Designing a Nanobody Against a Bacterial Glyoxalase

The target is a bacterial glyoxalase, with this sequence: MKAIKLRPFIPSGEDYELAMRFFEELGFEKGYSDSGLSIFRSGEQEFFLQNYHNQEMQHNLMVELEVENLDDCWQQIDVIAKSGLYPIRAKEPMDYPWGKREVHLVDPAGVCWHISQTK

The binder is a 117-residue nanobody, which starts as: QVQLQESGGGLVQAGGSLRLSCAASGSISSFYQLGWYRQAPGKQRELVAVIIRGTTGDADSVKGRFTISRDNAKNTVYLQMDSLRPEDTAVYYCNADEMRRRGGDYWGQGTQVTVSS

The two are predicted to dock like this:
């Protein structure tokens, strides 16, 4: 098998519109979008934001996103978290045992994102 | 709200072993992250071992010498510390974090580990 693209479906939680605004503010570009599904893109990386709420899925889903400059991403994430506009949480960058520096971000649906940079 | 209490610290000779325990006042089975940190005098607190879901790891500074584990039935987190060195001397803190809830991170008061040469 020679794959061309892999795109996860990420649940929005109960507030699809809020989730879309969050990911745009985080710096993803919104492509195709309708009331049930939106495509978000950063460079060559894509995911589907699905208008779907399932607490069990959201509490167990984990996503890693490796970025070119974690400190720049952290500055942006920290501003968004401190705005109070979104029900999110983020922890400042830390070195982890698997050789990466990571920001751990809980999105509006409760999905945990490991925003990472290889050390 | 969960309270964490460390135990098992003390004085040990270099090359020796200690096992730290962290007793929680409530369930730890659903926590996103469980960890051990340490802080030596004049230094910043550093992560030494972590569990995130089913993934465990130990920091480079203790690589291969420290092992974190948990017993959900006893609501307890452990740190097995082997081949101890004088530079491992620090106060060791237990941490548990729900991650998905603001104010859902909990810290113990710490236990002193002193490694003599």
């Amino acid at each position: 098998m020679k794959a061309i693209k892999l795109r996860p479906f990420i649940p929005s939680g109960e507030d699809y519109e809020l989730a879309m605004r969050f990911f745009e503010e985080l710096g993803f570009e919104k492509g195709y979008s309708d009331s049930g599904l939106s495509i978000f893109r950063s460079g060559e990386q894509e995911f589907f934001l699905q208008n779907y709420h399932n607490q069990e899925m959201q509490h167990n889903l984990m996503v890693e996103l490796e970025v070119e400059n974690l400190d720049d991403c952290w500055q942006q994430i920290d501003v968004i978290a401190k705005s109070g506009l979104y029900p999110i949480r983020a922890k400042e960058p830390m070195d982890y045992p698997w050789g990466k520096r990571e920001v751990h971000l809980v999105d509006p649906a409760g999905v945990c994102w490991h925003i990472s940079q290889t050390k | 709200q969960v309270q964490l209490q460390e135990s098992g610290g003390g004085l040990v000779q270099a090359g020796g072993s200690l096992r730290l325990s962290c007793a929680a006042s409530g369930s730890i089975s659903s926590f996103y992250q469980l960890g051990w940190y340490r802080q030596a005098p004049g230094k910043q607190r550093e992560l030494v071992a972590v569990i995130i879901r089913g993934t465990t790891g130990d920091a480079d500074s203790v690589k291969g010498r420290f092992t974190i584990s948990r017993d959900n039935a006893k609501n307890t987190v452990y740190l097995q510390m082997d081949s101890l060195r004088p530079e491992d001397t620090a106060v060791y803190y237990c941490n548990a974090d729900e991650m998905r809830r603001r104010g859902g991170d909990y810290w113990g008061q710490g236990t002193q580990v002193t490694v003599s040469s």

The site on the target spans helical residues His59 and Asn60, strand residues including Met62, Arg89, Lys91, Met94, Tyr96, His104, Val106, Cys112 and His114, and loop residues including Ile88, Pro97, Trp98 and Lys119. Numbering is sequential along each chain and follows no antibody scheme.

All structures and binding changes here come from a structure prediction model, and none is measured. Each round mutates the template, meaning the best nanobody so far, and compares the variant with it.

Round 1 tests Ala59Asp+Asp97Thr. The nanobody's Ala59, in CDR2, grazes target Pro97, while its Asp97, in CDR3, forms salt bridges with target Arg89 and Lys91. The variant's predicted affinity falls sharply, and no reliable bound structure emerges. Losing the negative charge opposite a basic patch is a plausible cause, although Asp59 may contribute.

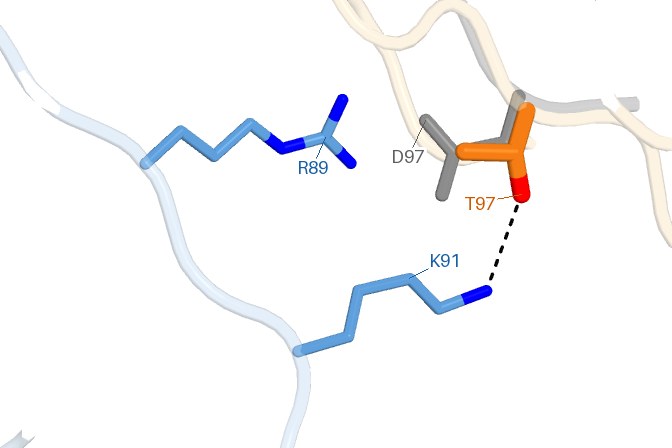
Asp97Thr is shown with target Arg89 and Lys91, with the old side chain in gray, the new one in orange and target residues in blue. Only one of the repeated predictions is pictured each time, with dashes for its possible hydrogen bonds; the description keeps to bonds found in a majority of the models.

Round 2 tries Arg53Asn+Asp97Pro. Arg53, in CDR2, hydrogen bonds to the backbone of target His59, and Asp97 has the salt bridges just described. The pair is predicted to be highly unfavorable for binding. Again the model cannot place the nanobody with confidence. Asparagine lacks arginine's reach, and proline removes a charge while constraining the backbone, so either could be responsible.

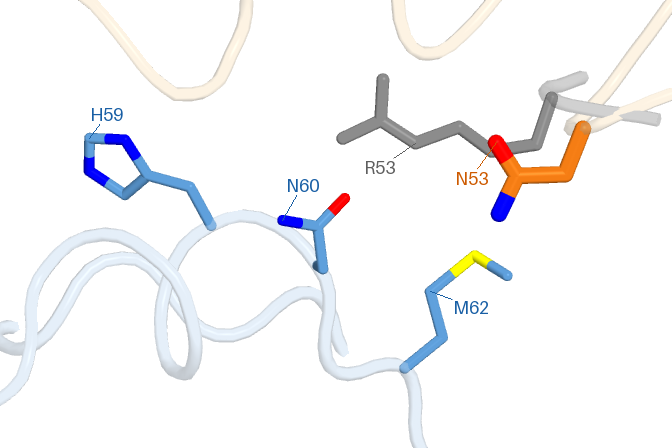
Arg53Asn is shown with target His59, Asn60 and Met62.

Round 3 introduces Tyr32Gln+Thr55Tyr. Tyr32, in CDR1, lies against target Met62 and Cys112 and hydrogen bonds to His114. Thr55, in CDR2, rests on target Trp98. Together the mutations reduce predicted binding. Tyr55 still meets Trp98, but Gln32 exchanges the tyrosine's contacts for a hydrogen bond to the target's His59 backbone. New polar contacts elsewhere apparently do not compensate for the lost aromatic packing, though the bulkier Tyr55 may share the blame.

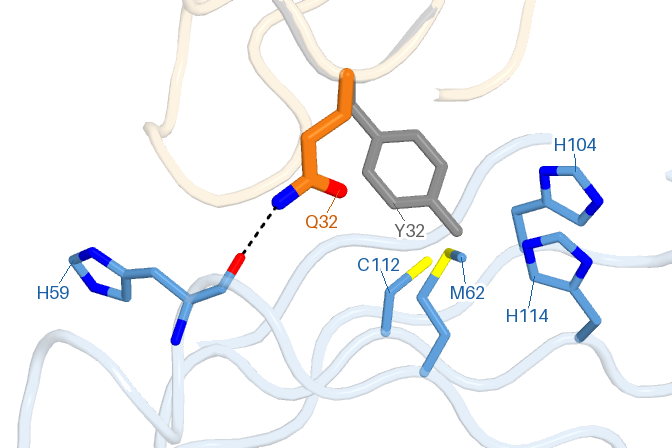
Tyr32Gln is shown with target His59, Met62, His104, Cys112 and His114.

Round 4 makes Gln33Glu+Asp105Glu. Gln33, in CDR1, only brushes target Lys91, Tyr96 and His104, and Asp105, in CDR3, hardly reaches target Arg89. Set against the template, this variant is predicted to bind better. Glu33 forms a salt bridge with Lys91, and Glu105 pairs with both Arg89 and Lys91. One mutation adds a charge and the other extends an existing charge by a methylene group. Both seem suited to the basic patch, but their contributions cannot be separated. The variant becomes the template.

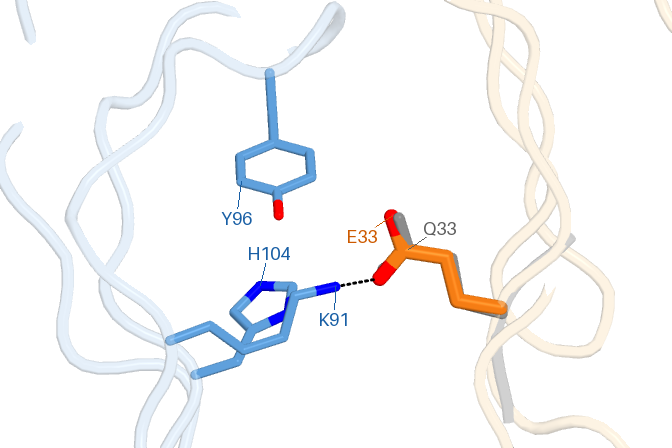
Gln33Glu is shown with target Lys91, Tyr96 and His104.

Round 5 tests Arg101Ser alone. This CDR3 arginine makes only glancing contact with target Arg89. Swapped into the template, serine boosts predicted binding. Ser101 settles against target Ile88, although the nanobody's Met99 loses its backbone hydrogen bond to Arg89. Removing a long, positive side chain beside another arginine probably relieves repulsion and lets the loop sit closer. Ser101 is carried forward.

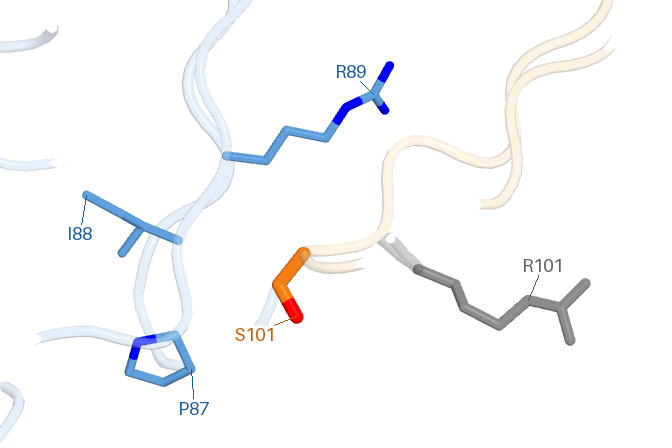
Arg101Ser is shown with target Pro87, Ile88 and Arg89, with the old binder laid onto the new pose.

Round 6 makes Asp97Phe, replacing the aspartate that pairs with target Arg89 and Lys91. Predicted binding goes down steeply. Phe97 packs against target Lys91 and Val106, but its salt bridges are gone, and the nanobody's Leu47, Arg53 and Thr55 each lose packing. This single mutation suggests that hydrophobic contact cannot replace the charge here, which also fits the threonine and proline variants.

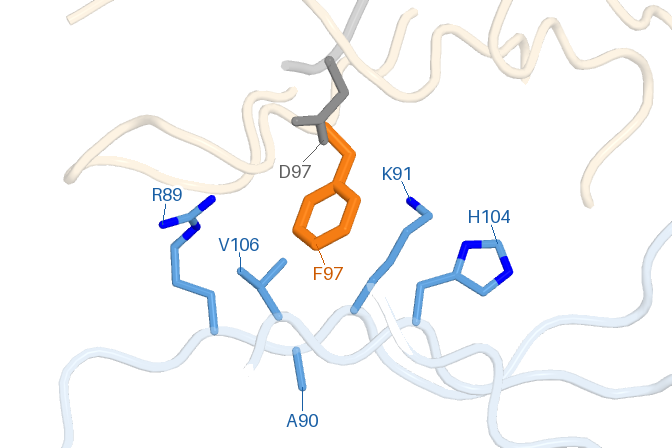
Asp97Phe is shown with target Arg89, Ala90, Lys91, His104 and Val106.

Round 7 combines Asp58Trp+Glu105Gln. Asp58, in CDR2, skims target Pro97, and Glu105 forms salt bridges with target Arg89 and Lys91. The variant's modelled affinity decreases greatly. Trp58 makes little more contact than the aspartate, and Gln105 scarcely touches its former partners. Glutamine is about the size of glutamate, so the lost pairing points to charge, although the mutation at 58 may also be costly.

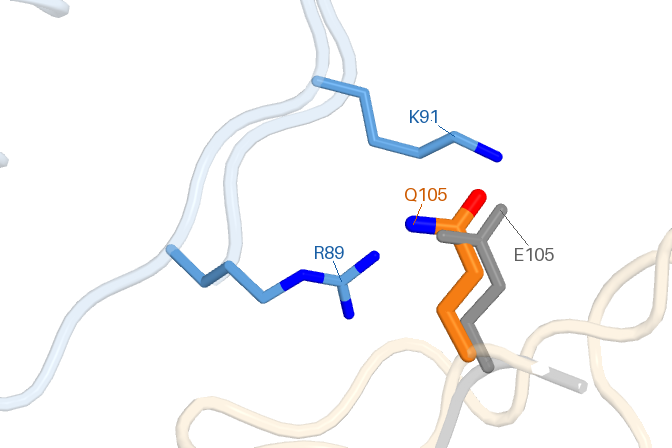
Glu105Gln is shown with target Arg89 and Lys91.

Round 8 tries Gly57Tyr, at a CDR2 position in faint contact with target Pro97. The mutation is strongly unfavorable for predicted binding. Tyr57 packs against target Pro97 and Trp98, but the nanobody's Val50 loses those same partners, and its Tyr32 no longer packs against target His114. The ring seems to displace an existing fit, and the loop may also need glycine's flexibility.

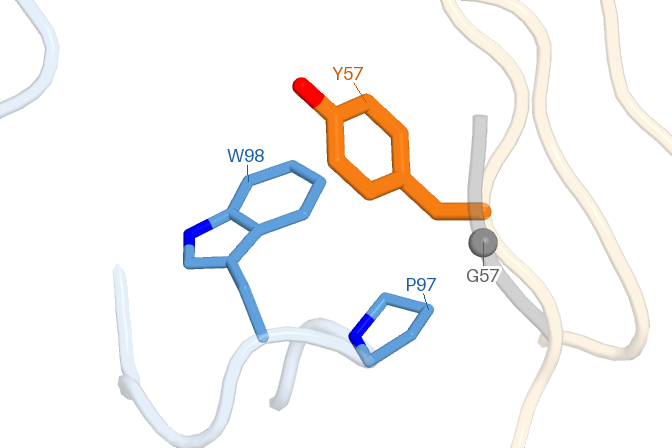
Gly57Tyr is shown with target Pro97 and Trp98.

Round 9 tests Arg53Ser. In the current template, Arg53 hydrogen bonds to target Asn60 and the His59 backbone, and lies against Met62. The mutation cuts predicted binding severely. Ser53 keeps only the Met62 contact, and the nanobody's Ile52, Thr55 and Ser101 lose packing, even as CDR3 gains hydrogen bonds. Arginine's length and hydrogen bond donors probably anchor CDR2 to the target's helix.

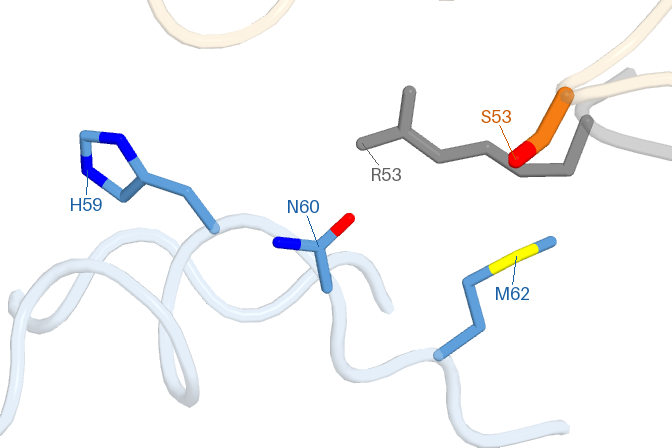
Arg53Ser is shown with target His59, Asn60 and Met62.

Round 10 introduces Val50Ile+Gly57Lys. Val50, in CDR2, sits against target Pro97 and Trp98, with Gly57 just brushing Pro97. Compared with the template, the variant is predicted to bind far worse. Both new side chains contact Pro97 and Trp98, while the nanobody's Thr55 comes away from Trp98. Crowding would explain this result and that of Gly57Tyr, although the two mutations here cannot be judged separately.

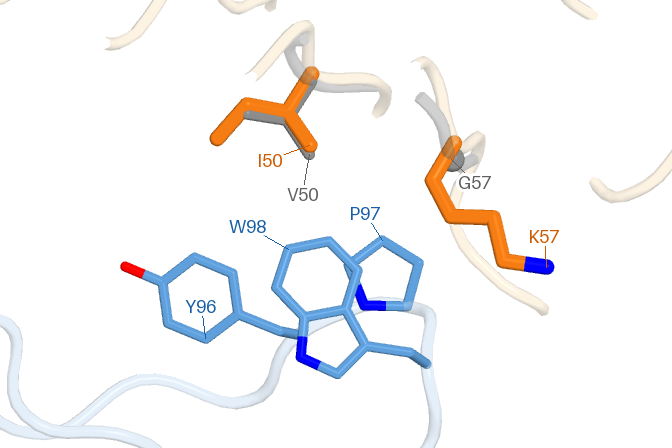
Val50Ile+Gly57Lys is shown with target Tyr96, Pro97 and Trp98.

Round 11 makes Ile52Tyr+Arg53Pro. Ile52 nestles among target Tyr96, Trp98 and His114, and Arg53 engages target His59, Asn60 and Met62. Placed in the template, the pair badly impairs predicted binding, leaving no dependable structure to inspect. Tyrosine may be too large for the aromatic cluster, and proline can supply none of arginine's hydrogen bonds.

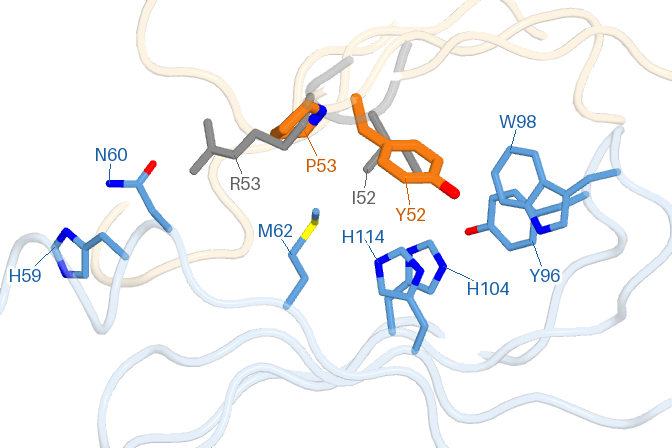
Ile52Tyr+Arg53Pro is shown with target His59, Asn60, Met62, Tyr96, Trp98, His104 and His114.

Round 12 tries Arg53Gln+Ser101Thr. Arg53 holds target His59, Asn60 and Met62, and Ser101 touches target Ile88. With these mutations, predicted binding goes down. Gln53 keeps the Met62 packing without the hydrogen bonds, and Thr101 leaves Ile88 and only grazes target Arg89. Glutamine may be too short and threonine's added methyl group awkward, so even these modest substitutions appear to disturb the fit.

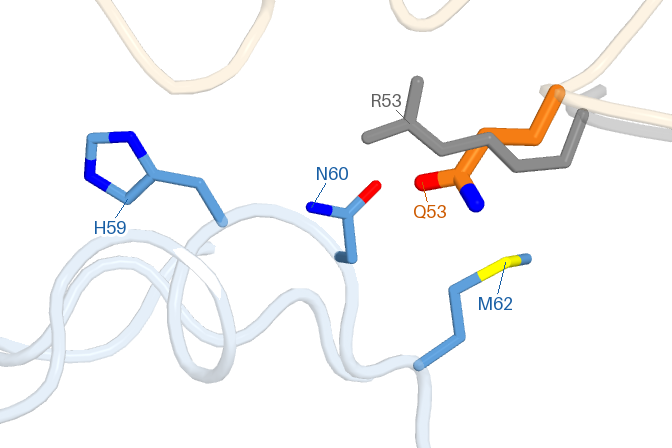
Arg53Gln is shown with target His59, Asn60 and Met62.

Round 13 combines Asp58Phe+Arg100Gln. Asp58 lies at the edge of target Pro97, and Arg100, in CDR3, rests against target His59. The variant's computed affinity decreases sharply. Phe58 adds little contact, while Gln100 hydrogen bonds to the His59 backbone and packs against His59 and target Gly110. Elsewhere, the nanobody's Leu47 shifts from target Met94 and Tyr96 to Pro97, and its Arg53 releases target Asn60. Both variants with an aromatic residue at 58 fare badly, which casts suspicion on that change, but neither isolates it.

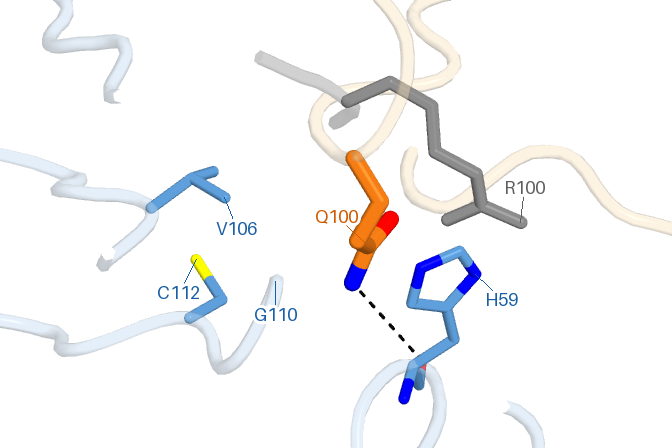
Arg100Gln is shown with target His59, Val106, Gly110 and Cys112.

Round 14 tests Met99Leu. This CDR3 methionine packs against target Lys91, His104 and Val106. Leucine is unfavorable for predicted binding. It keeps Lys91 and Val106, trades His104 for target Cys112, and makes a backbone hydrogen bond to target Arg89. Meanwhile, the nanobody's Ser101 and Arg53 lose their contacts with target Ile88 and Asn60, respectively. Methionine's flexible, unbranched chain probably fits this surface with less disturbance to its neighbors.

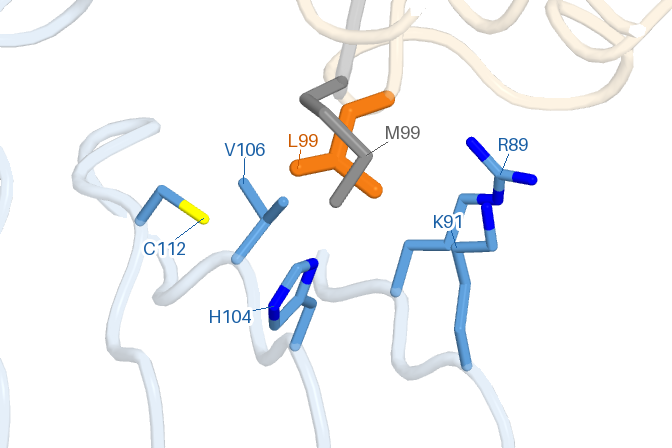
Met99Leu is shown with target Arg89, Lys91, His104, Val106 and Cys112.

Round 15 introduces Ser101Lys+Gly103Ile, both in CDR3. Ser101 contacts target Ile88, and Gly103 lightly touches target Arg89. The effect is to reduce predicted binding. Lys101 leaves Ile88 and barely reaches Arg89, Ile103 finds no consistent partner, and the nanobody's Glu105 loses its salt bridge to Arg89. Restoring a positive charge near the basic patch may be responsible, as may stiffening the loop by replacing glycine.

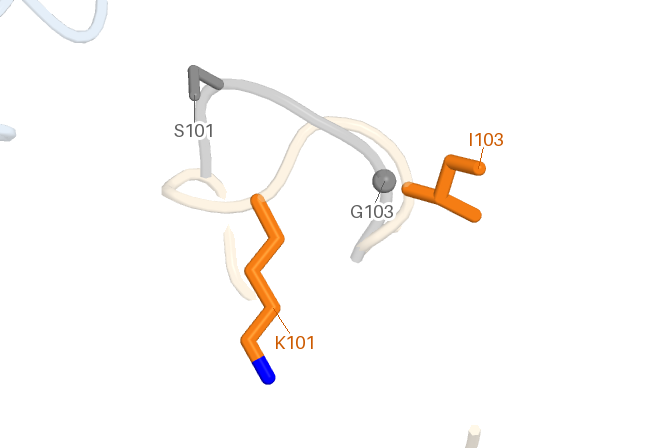
Ser101Lys+Gly103Ile is shown with the old binder laid onto the new pose and no target residue close enough to draw.

Round 16 makes Thr56Ala+Arg102Glu, in CDR2 and CDR3, respectively. Neither original residue has a consistent contact with the target. Relative to the template, the variant is predicted to bind better. Neither new residue has a consistent contact either, so contacts do not explain the gain. A more negative CDR3 might suit the basic patch at a distance, or a loop might settle differently. Both mutations enter the template.

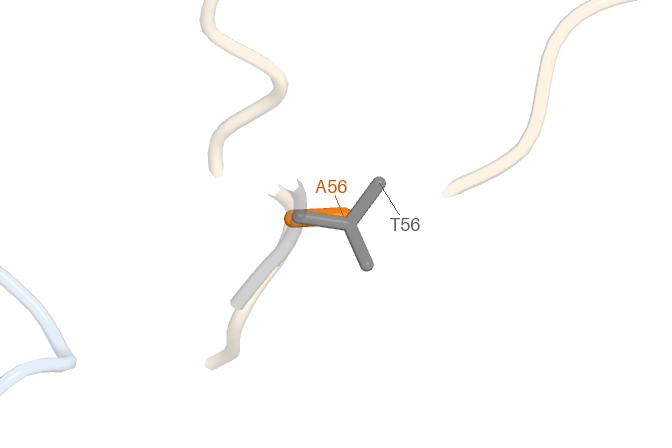
Thr56Ala is shown with no target residue close enough to draw.

Round 17 tries Glu33Asp, shortening the side chain that forms a salt bridge with target Lys91. Swapped into the template, aspartate leaves predicted binding about the same. Asp33 preserves the salt bridge, suggesting that either acid can reach the flexible lysine. The template keeps Glu33.

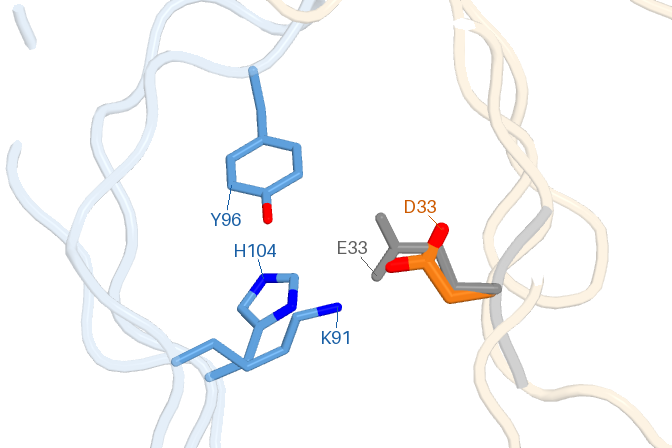
Glu33Asp is shown with target Lys91, Tyr96 and His104.

The best design overall is the round 16 template, Gln33Glu+Thr56Ala+Arg101Ser+Arg102Glu+Asp105Glu, which is predicted to bind far better than the starting nanobody. Its confidently modelled interface also includes a salt bridge from nanobody Asp60 to target Lys119 and a backbone hydrogen bond from nanobody Gly103 to target Arg89.

Its sequence is: QVQLQESGGGLVQAGGSLRLSCAASGSISSFYELGWYRQAPGKQRELVAVIIRGTAGDADSVKGRFTISRDNAKNTVYLQMDSLRPEDTAVYYCNADEMRSEGGEYWGQGTQVTVSS

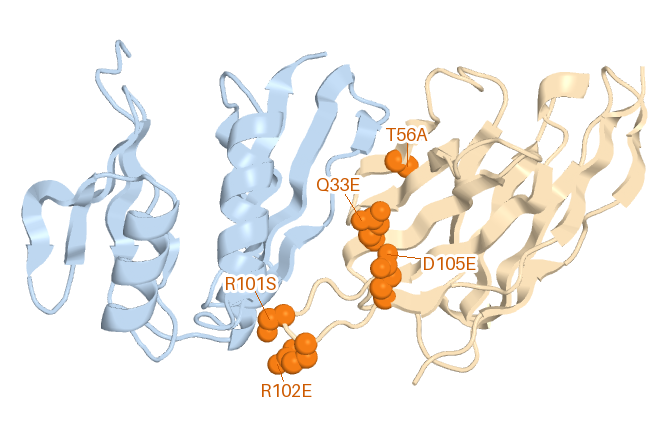
The whole final complex is shown with the target in pale blue, the binder in pale orange and side chains that differ from the start as orange spheres.

For this target, the predictions favor acidic side chains facing Arg89 and Lys91. On the nanobody, that means aspartate at 97, glutamate at 105 and either acid at 33, with a small, uncharged serine at 101 beside target Ile88. They also favor arginine at 53, reaching the target's His59 backbone, and a flexible methionine at 99, lying across target Lys91, His104 and Val106.

Much of the remaining interface is close packing. Nanobody Tyr32 covers target Met62, Cys112 and His114, while nanobody Val50, Ile52 and Thr55 gather around target Trp98. Framework residues Tyr37 and Leu47 meet target Met94, although neither is varied here.

The predictions argue against removing the charge at nanobody position 97, shortening Arg53, branching Met99 or putting a large side chain at 57. With less certainty, because the evidence comes from paired mutations, they also disfavor losing Tyr32, enlarging Val50 or Ile52, placing aromatic residues at 58, neutralizing Glu105 and returning positive charge to 101. Added bulk is especially suspect around target Pro97 and Trp98, where new contacts tend to come at the expense of existing ones.